# A nanobody against an anti-sigma factor antagonist

This site on an anti-sigma factor antagonist from the Terrabacteria group mixes exposed hydrophobic side chains with acidic and small polar ones, spread over helices and loops. A binder has to cover the greasy parts without stripping water from polar groups and leaving them unpaired. All structures and outcomes described here were computed rather than measured, and real binding may differ.

Target sequence: MEITVNPVGEQAAVVQLRGRLDLLVANDVKQRLVKAVNEGFRLLVIDMSEVSFVDSSGLGALIGGLKAARLAGGDLRLAQPGAQALAMLELTTLNRVLRPFPNVTEALQASL

Starting nanobody (VHH) sequence: EVQLVESGGGLVQPGGSLTLSCAASGFISSIKNVAWYRQAPGKKRELVAGIINGTTPKYADSVKGRFTISRDNAKNSVYLQMNSLRAEDTAVYYCAAVALDRGTGTKELYWGQGTLVTVSS

A model of the two together, with the target as the first chain:
Amino acid sequence: MEITVNPVGEQAAVVQLRGRLDLLVANDVKQRLVKAVNEGFRLLVIDMSEVSFVDSSGLGALIGGLKAARLAGGDLRLAQPGAQALAMLELTTLNRVLRPFPNVTEALQASL
Amino acid sequence: EVQLVESGGGLVQPGGSLTLSCAASGFISSIKNVAWYRQAPGKKRELVAGIINGTTPKYADSVKGRFTISRDNAKNSVYLQMNSLRAEDTAVYYCAAVALDRGTGTKELYWGQGTLVTVSS
């Protein structure tokens, strides 16, 4: 799992994830998301275009980041999930909480 | 460990019917989160019908009233009854399930290999 955090303005960041978002990396991903919030990025857009796999631990890491962002008055949004990730969100009904967007631009510009 | 095997695909004329079956194998005898997805050439894979936690079935708008998802928990199997088939229903149909992986202790999504449905005169 590679994690790249790209600031967008002063209060947003695009977090690019590459590889498998699974049990082995979930804690590291969560910690990096929480760190980004603590650095002042209240809006996190998770670019999932290169995420090949997500399990329940990986979804838990994203929920942890979402909670941190919302406590700071912001949000966490998903962009470009692949078929496996999107189906995982749909079948767990987490797509209602972790909102998926077709691209990073729409995720950055979406209100509430 | 969990394997999903679809069957029942084939060639059918418009207005016809098919029943797709999906059997699960492996260590899990009951699957609570199951769905059928389909993927037409050049299109994204899309949800067709699903059963979440064994509750009320949900359907894509394009198939409501024509398709019926059902399951047999004892046989660990899921069915898709497709009626009034149209050319636009032509796709590879995939069974999907979320089940516990005994090795990792996490819930994972499993796909079947797909079964081709062709609706053509």

Residues are numbered sequentially along each chain, not by an antibody scheme. Each variant was made from the running best and compared with it.

## CDR1 and CDR3 at the target surface

The first edit was Asn33Ser in CDR1, where the asparagine had only grazed the target's Leu91. It was predicted to stabilize the complex and was carried forward. Ser33 hydrogen-bonded to the backbone of Leu91. In CDR3, Lys107 gained packing against target Ser56, and Leu109 replaced Val98 against target Met88. A short polar side chain probably let the binder reach the target backbone without crowding it.

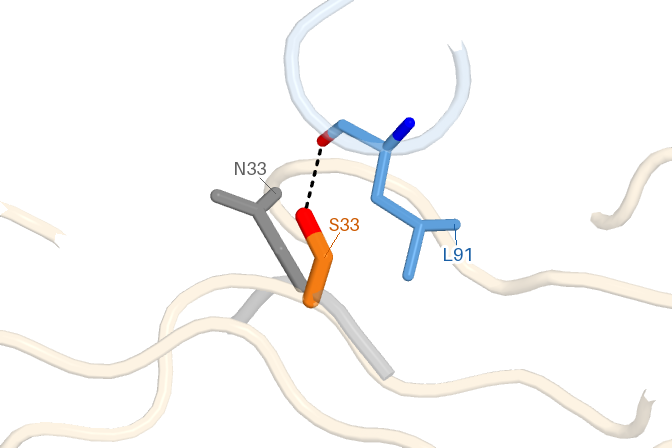
Asn33Ser beside target Leu91, with the old side chain in gray, the new one in orange and the target in blue. Dashes in these pictures mark polar contacts in a single prediction; the text follows the consensus of the predictions, so the two can differ.

Thr106Met replaced a CDR3 threonine that lay against target Leu23 and Asp55. The variant scored far below the running best. Methionine rested on target Ser56 instead, while binder Lys107 lost its backbone-to-backbone hydrogen bond and packing with that serine, and binder Glu108 left target Phe53. The longer side chain seems to have pushed this stretch of CDR3 out of register.

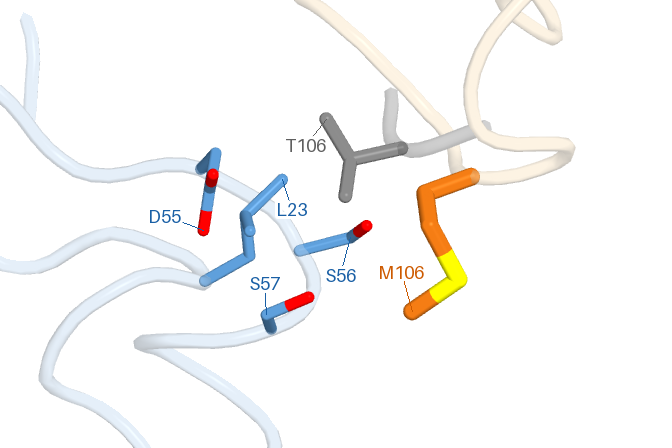
Thr106Met with target Leu23, Asp55, Ser56 and Ser57.

Ser33Arg exchanged the serine bonded to the backbone of target Leu91 for a long, cationic residue. This was predicted to be very harmful. Arginine kept the hydrogen bond and reached target Thr92, but binder Lys107 no longer packed against target Ser56. The bond alone was apparently not enough, and bulk was the likely liability.

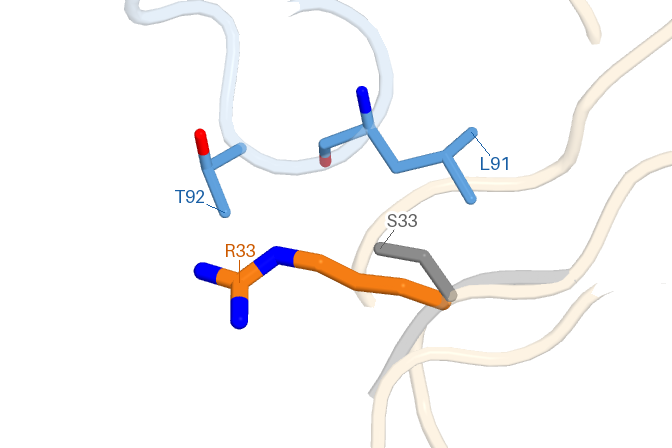
Ser33Arg with target Leu91 and Thr92.

## CDR2 and the base of CDR3

Lys58Glu reversed the charge of a CDR2 lysine that sat near the target's Arg96, another cation. The variant scored about level with the running best and was not kept. Glutamate formed no lasting contact with the target. The original repulsion may have mattered little, since flexible charges in water can move apart and are well screened.

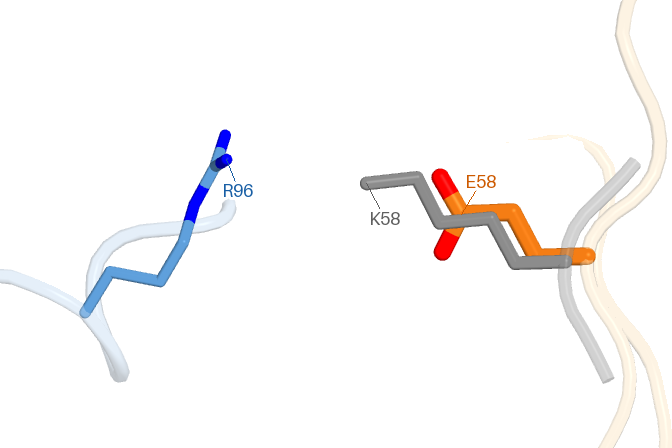
Lys58Glu with target Arg96.

At the base of the binder's CDR3, Ala96Trp replaced an alanine that made only glancing contact with target Leu91. The edit was predicted to destabilize the complex severely. The binder could not be placed reliably on the target, so no new contacts can be described. There was plausibly no room for an indole ring.

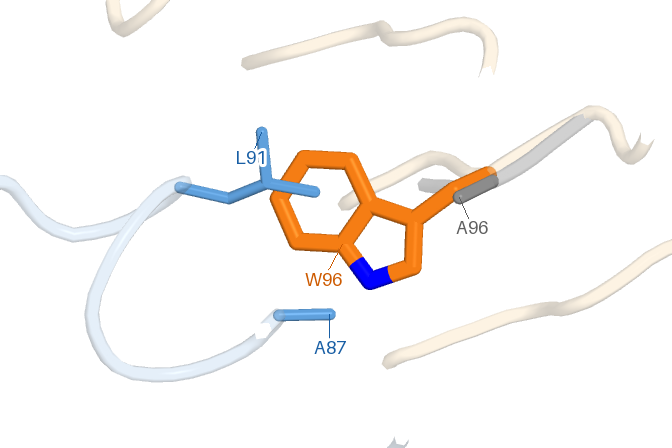
Ala96Trp, laid onto the earlier design's pose, with target Ala87 and Leu91.

## CDR3 along target Leu23, Asp55 and Ser56

Thr104Asn altered a CDR3 residue resting on target Leu23. It was predicted to be harmless but brought no gain, and threonine stayed. Asparagine touched the same leucine, which suggests that either small polar residue could serve.

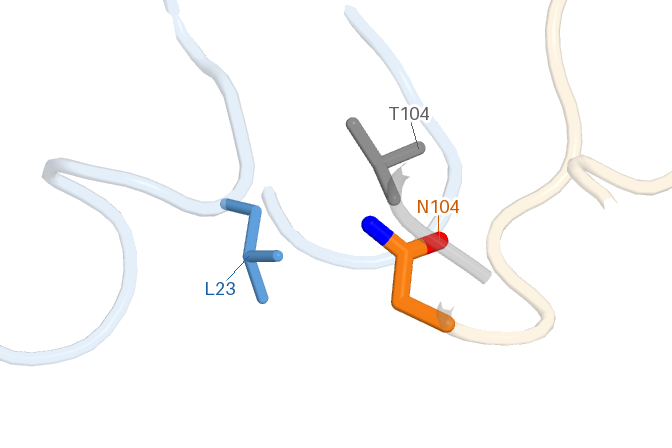
Thr104Asn with target Leu23.

Thr106Asp put a carboxylate in place of the threonine that contacted target Leu23 and Asp55. The result fell far below the running best. Aspartate hydrogen-bonded to target Ser56 and Ser57, but it left Leu23 and pressed its negative charge against Asp55. Binder Lys107 and Leu109 also lost their packing with target Ser56 and Met88, respectively. Repulsion and lost packing probably outweighed the new hydrogen bonds.

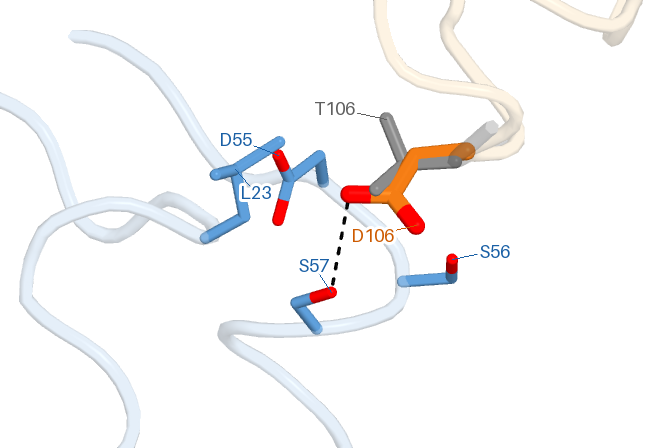
Thr106Asp with target Leu23, Asp55, Ser56 and Ser57.

Lys107Val changed the next residue, which packed against target Ser56 and hydrogen-bonded to it through the main chain. The edit was predicted to be helpful and joined Ser33 in the running best. Valine preserved all of those interactions, and binder Ser33 gained packing against target Leu91. The local contacts did not explain the gain. One possibility is that valine, being β-branched, favored the extended backbone needed to pair with Ser56.

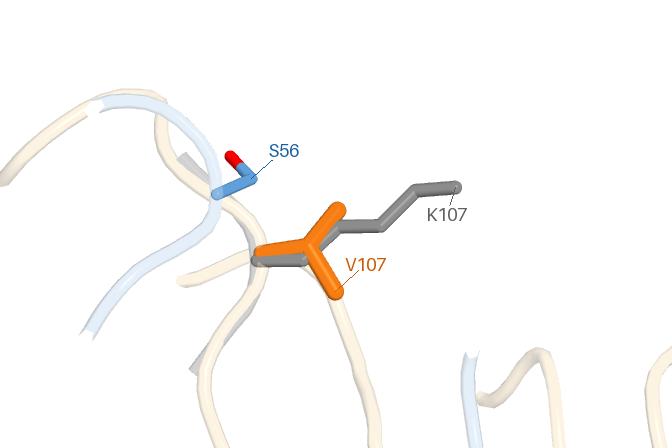
Lys107Val with target Ser56.

With Thr104Phe, an aromatic ring replaced the threonine lying on target Leu23. This variant scored far below the running best. Phenylalanine still touched Leu23, but binder Thr106 lost its hydrogen bond to target Asp55. Although a ring might seem a natural partner for leucine, accommodating it may have distorted the loop in a way that the smaller asparagine had not.

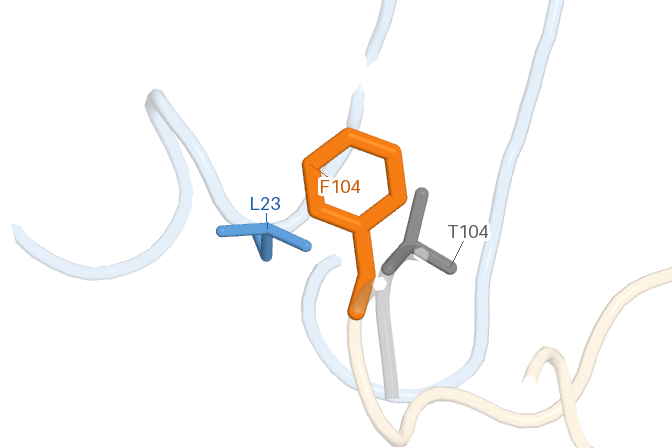
Thr104Phe with target Leu23.

## The surface around target Leu91

Ala96Val added two methyl groups to the binder alanine that just brushed target Leu91. The prediction was a strongly destabilized complex. Valine made fuller contact with Leu91, but binder Leu109 came away from target Gln84. Taken with the tryptophan variant, this suggests a tight space where even modest growth displaces neighboring residues.

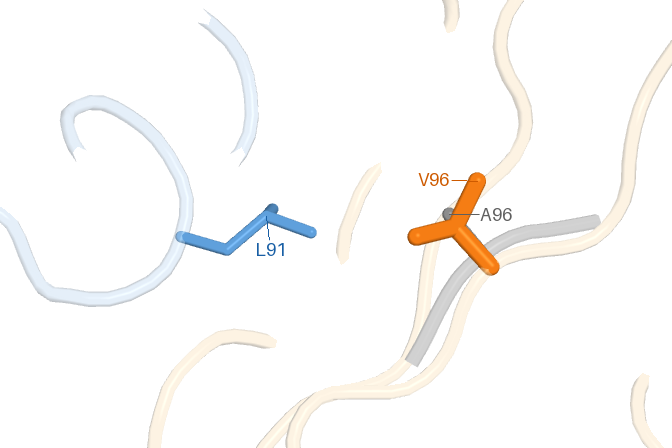
Ala96Val with target Leu91.

Ser33Asn restored the starting residue where serine now both hydrogen-bonded to target Leu91 and packed against it. The reversion scored far below the running best. Asparagine made the backbone hydrogen bond this time, but not the packing. Binder Tyr37 also lost contact with Leu91, as did binder Leu109 with target Met88. Since all three residues tried at position 33 could form the bond, serine's advantage most likely lay in its size.

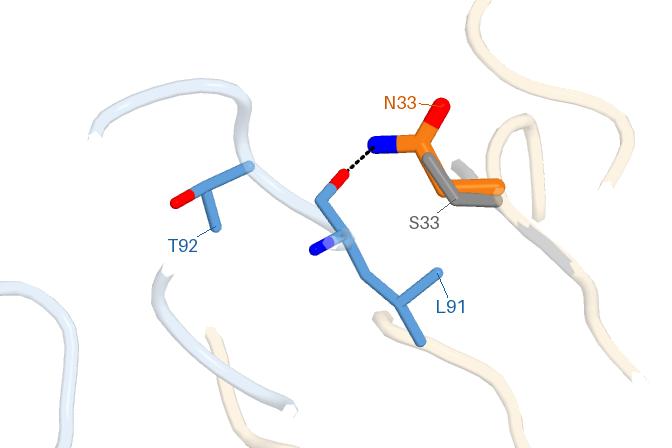
Ser33Asn with target Leu91 and Thr92.

In CDR2, Ile52Phe enlarged a hydrophobic side chain that leaned on target Leu91. It was predicted to do considerable harm. The ring kept that contact and extended to target Thr93, while binder Leu109 lost target Met88. The extra reach may have come at the cost of a poorer fit around Leu91.

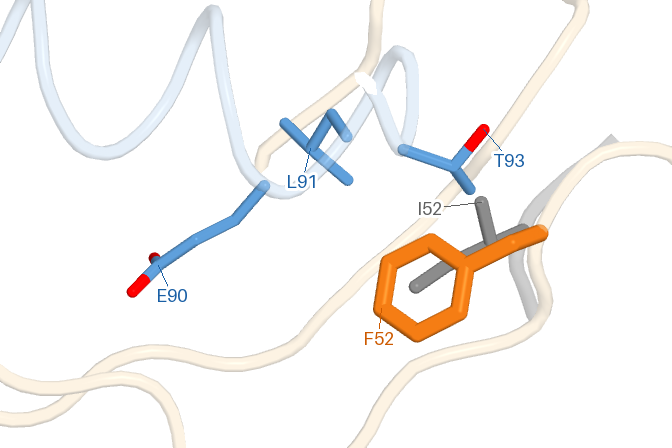
Ile52Phe with target Glu90, Leu91 and Thr93.

## CDR2 and the CDR3 contact with target Phe53

Lys58Asp placed a short acidic side chain where the binder's lysine lay near target Arg96. The variant scored below the running best. Like glutamate, aspartate found no steady partner. Binder Arg45 gained contact with target Ala83, and binder Val107 took over target Met88 from Leu109. These shifts did not clearly explain why aspartate fared worse than glutamate, which had been tried before Lys107Val was in place.

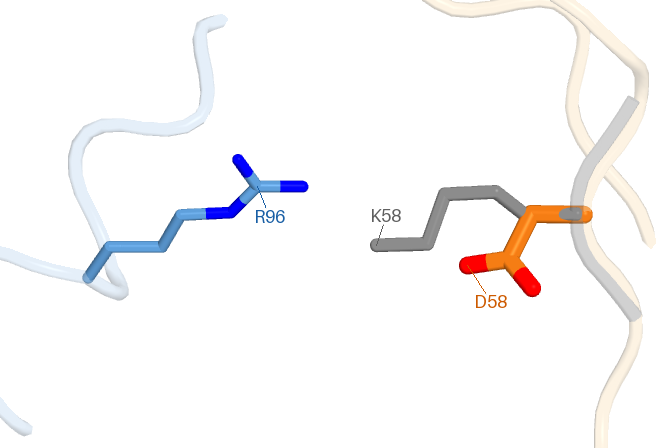
Lys58Asp with target Arg96.

Glu108Gln neutralized a CDR3 glutamate that lay against target Phe53, close to the like charge of target Asp55. Predicted to stabilize the complex, the edit was carried forward with Ser33 and Val107. Glutamine retained the contact with Phe53. The amide probably relieved the repulsion while keeping nearly the same shape and a polar tip.

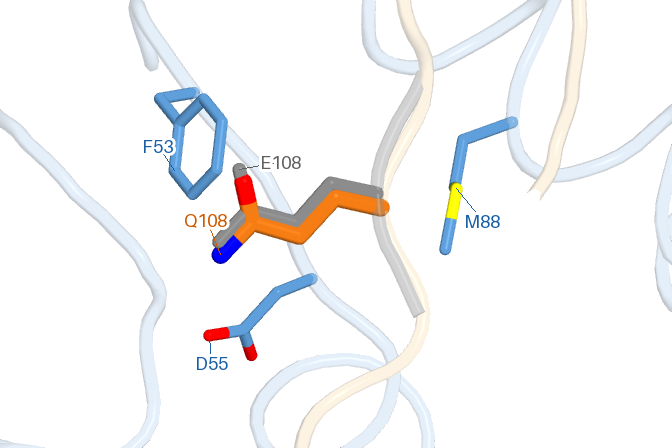
Glu108Gln with target Phe53, Asp55 and Met88.

Ile52Phe was then made in this new background, again replacing the isoleucine against target Leu91. It scored below the running best, though by less than before. Phenylalanine once more touched target Leu91 and Thr93, and this time no contact was lost elsewhere. The earlier loss at target Met88 was therefore unlikely to be the whole explanation. The flat ring may simply have fitted less well, although the contacts did not show how.

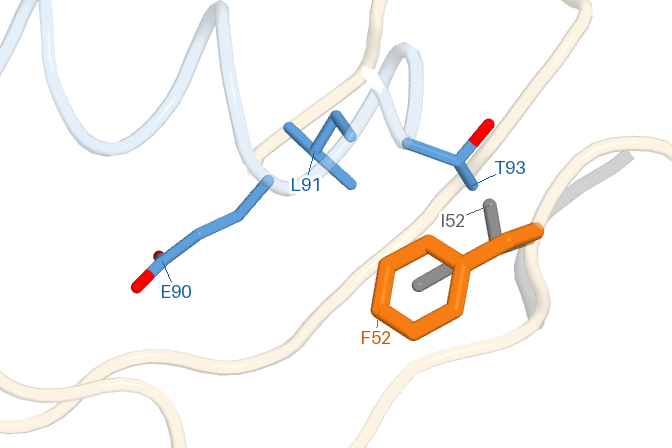
Ile52Phe with target Glu90, Leu91 and Thr93.

Gln108Leu offered a hydrophobic side chain in place of the glutamine resting on target Phe53. The edit was predicted to be harmful. Leucine contacted both Phe53 and target Asp55, and it may have shielded the carboxylate from water without supplying a hydrogen bond in return.

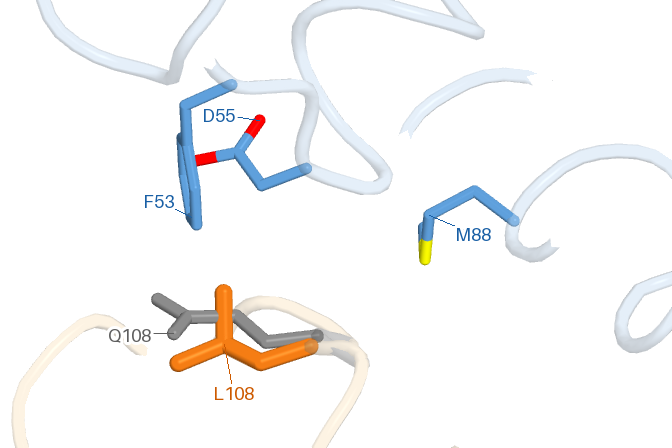
Gln108Leu with target Phe53, Asp55 and Met88.

## The whole interface

The best design combined Asn33Ser + Lys107Val + Glu108Gln. It scored far above the starting nanobody, and its interface was predicted with confidence.

Final sequence: EVQLVESGGGLVQPGGSLTLSCAASGFISSIKSVAWYRQAPGKKRELVAGIINGTTPKYADSVKGRFTISRDNAKNSVYLQMNSLRAEDTAVYYCAAVALDRGTGTVQLYWGQGTLVTVSS

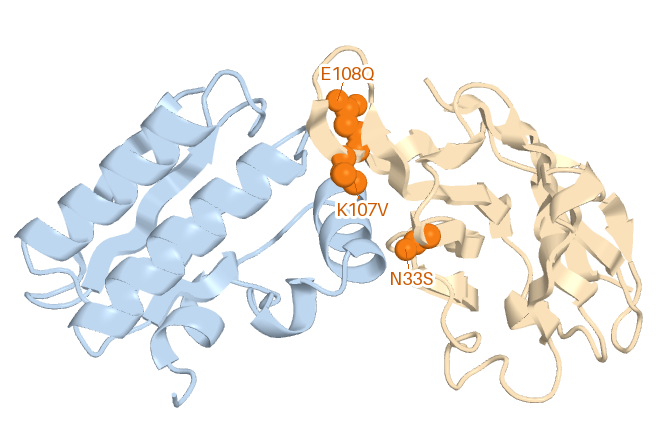
The final complex, with the target in pale blue, the binder in pale orange and the side chains that differ from the start as orange spheres.

The predictions favored a binder that engaged two areas of the target. In the first, binder Ser33, Ala35, Tyr37, Ile52 and Val98 surrounded target Leu91, and Tyr37 also hydrogen-bonded to target Glu90. Along the same helix, binder Tyr37, Leu109 and Trp111 covered target Ala87, while Leu109 and Arg45 met target Gln84 and Ala83, respectively. Of the binder positions varied here, the preferred residues were a small polar serine at 33, alanine at 96 and an aliphatic isoleucine at 52.

In the second area, CDR3 paired its backbone with target Ser56. The predictions favored threonine at binder position 106, to touch target Leu23 and hydrogen-bond to Asp55, followed by valine at 107 and a neutral, polar glutamine at 108 against target Phe53. A small polar residue suited binder position 104.

The edits to avoid, by these predictions, were added bulk at binder positions 33, 52, 96, 104 and 106, negative charge at 106 or 108 beside target Asp55, and leucine at 108. An acid at binder position 58 offered no benefit. Several larger side chains gained a contact and still scored lower, so the predicted preference was for compact residues that left the neighboring contacts intact.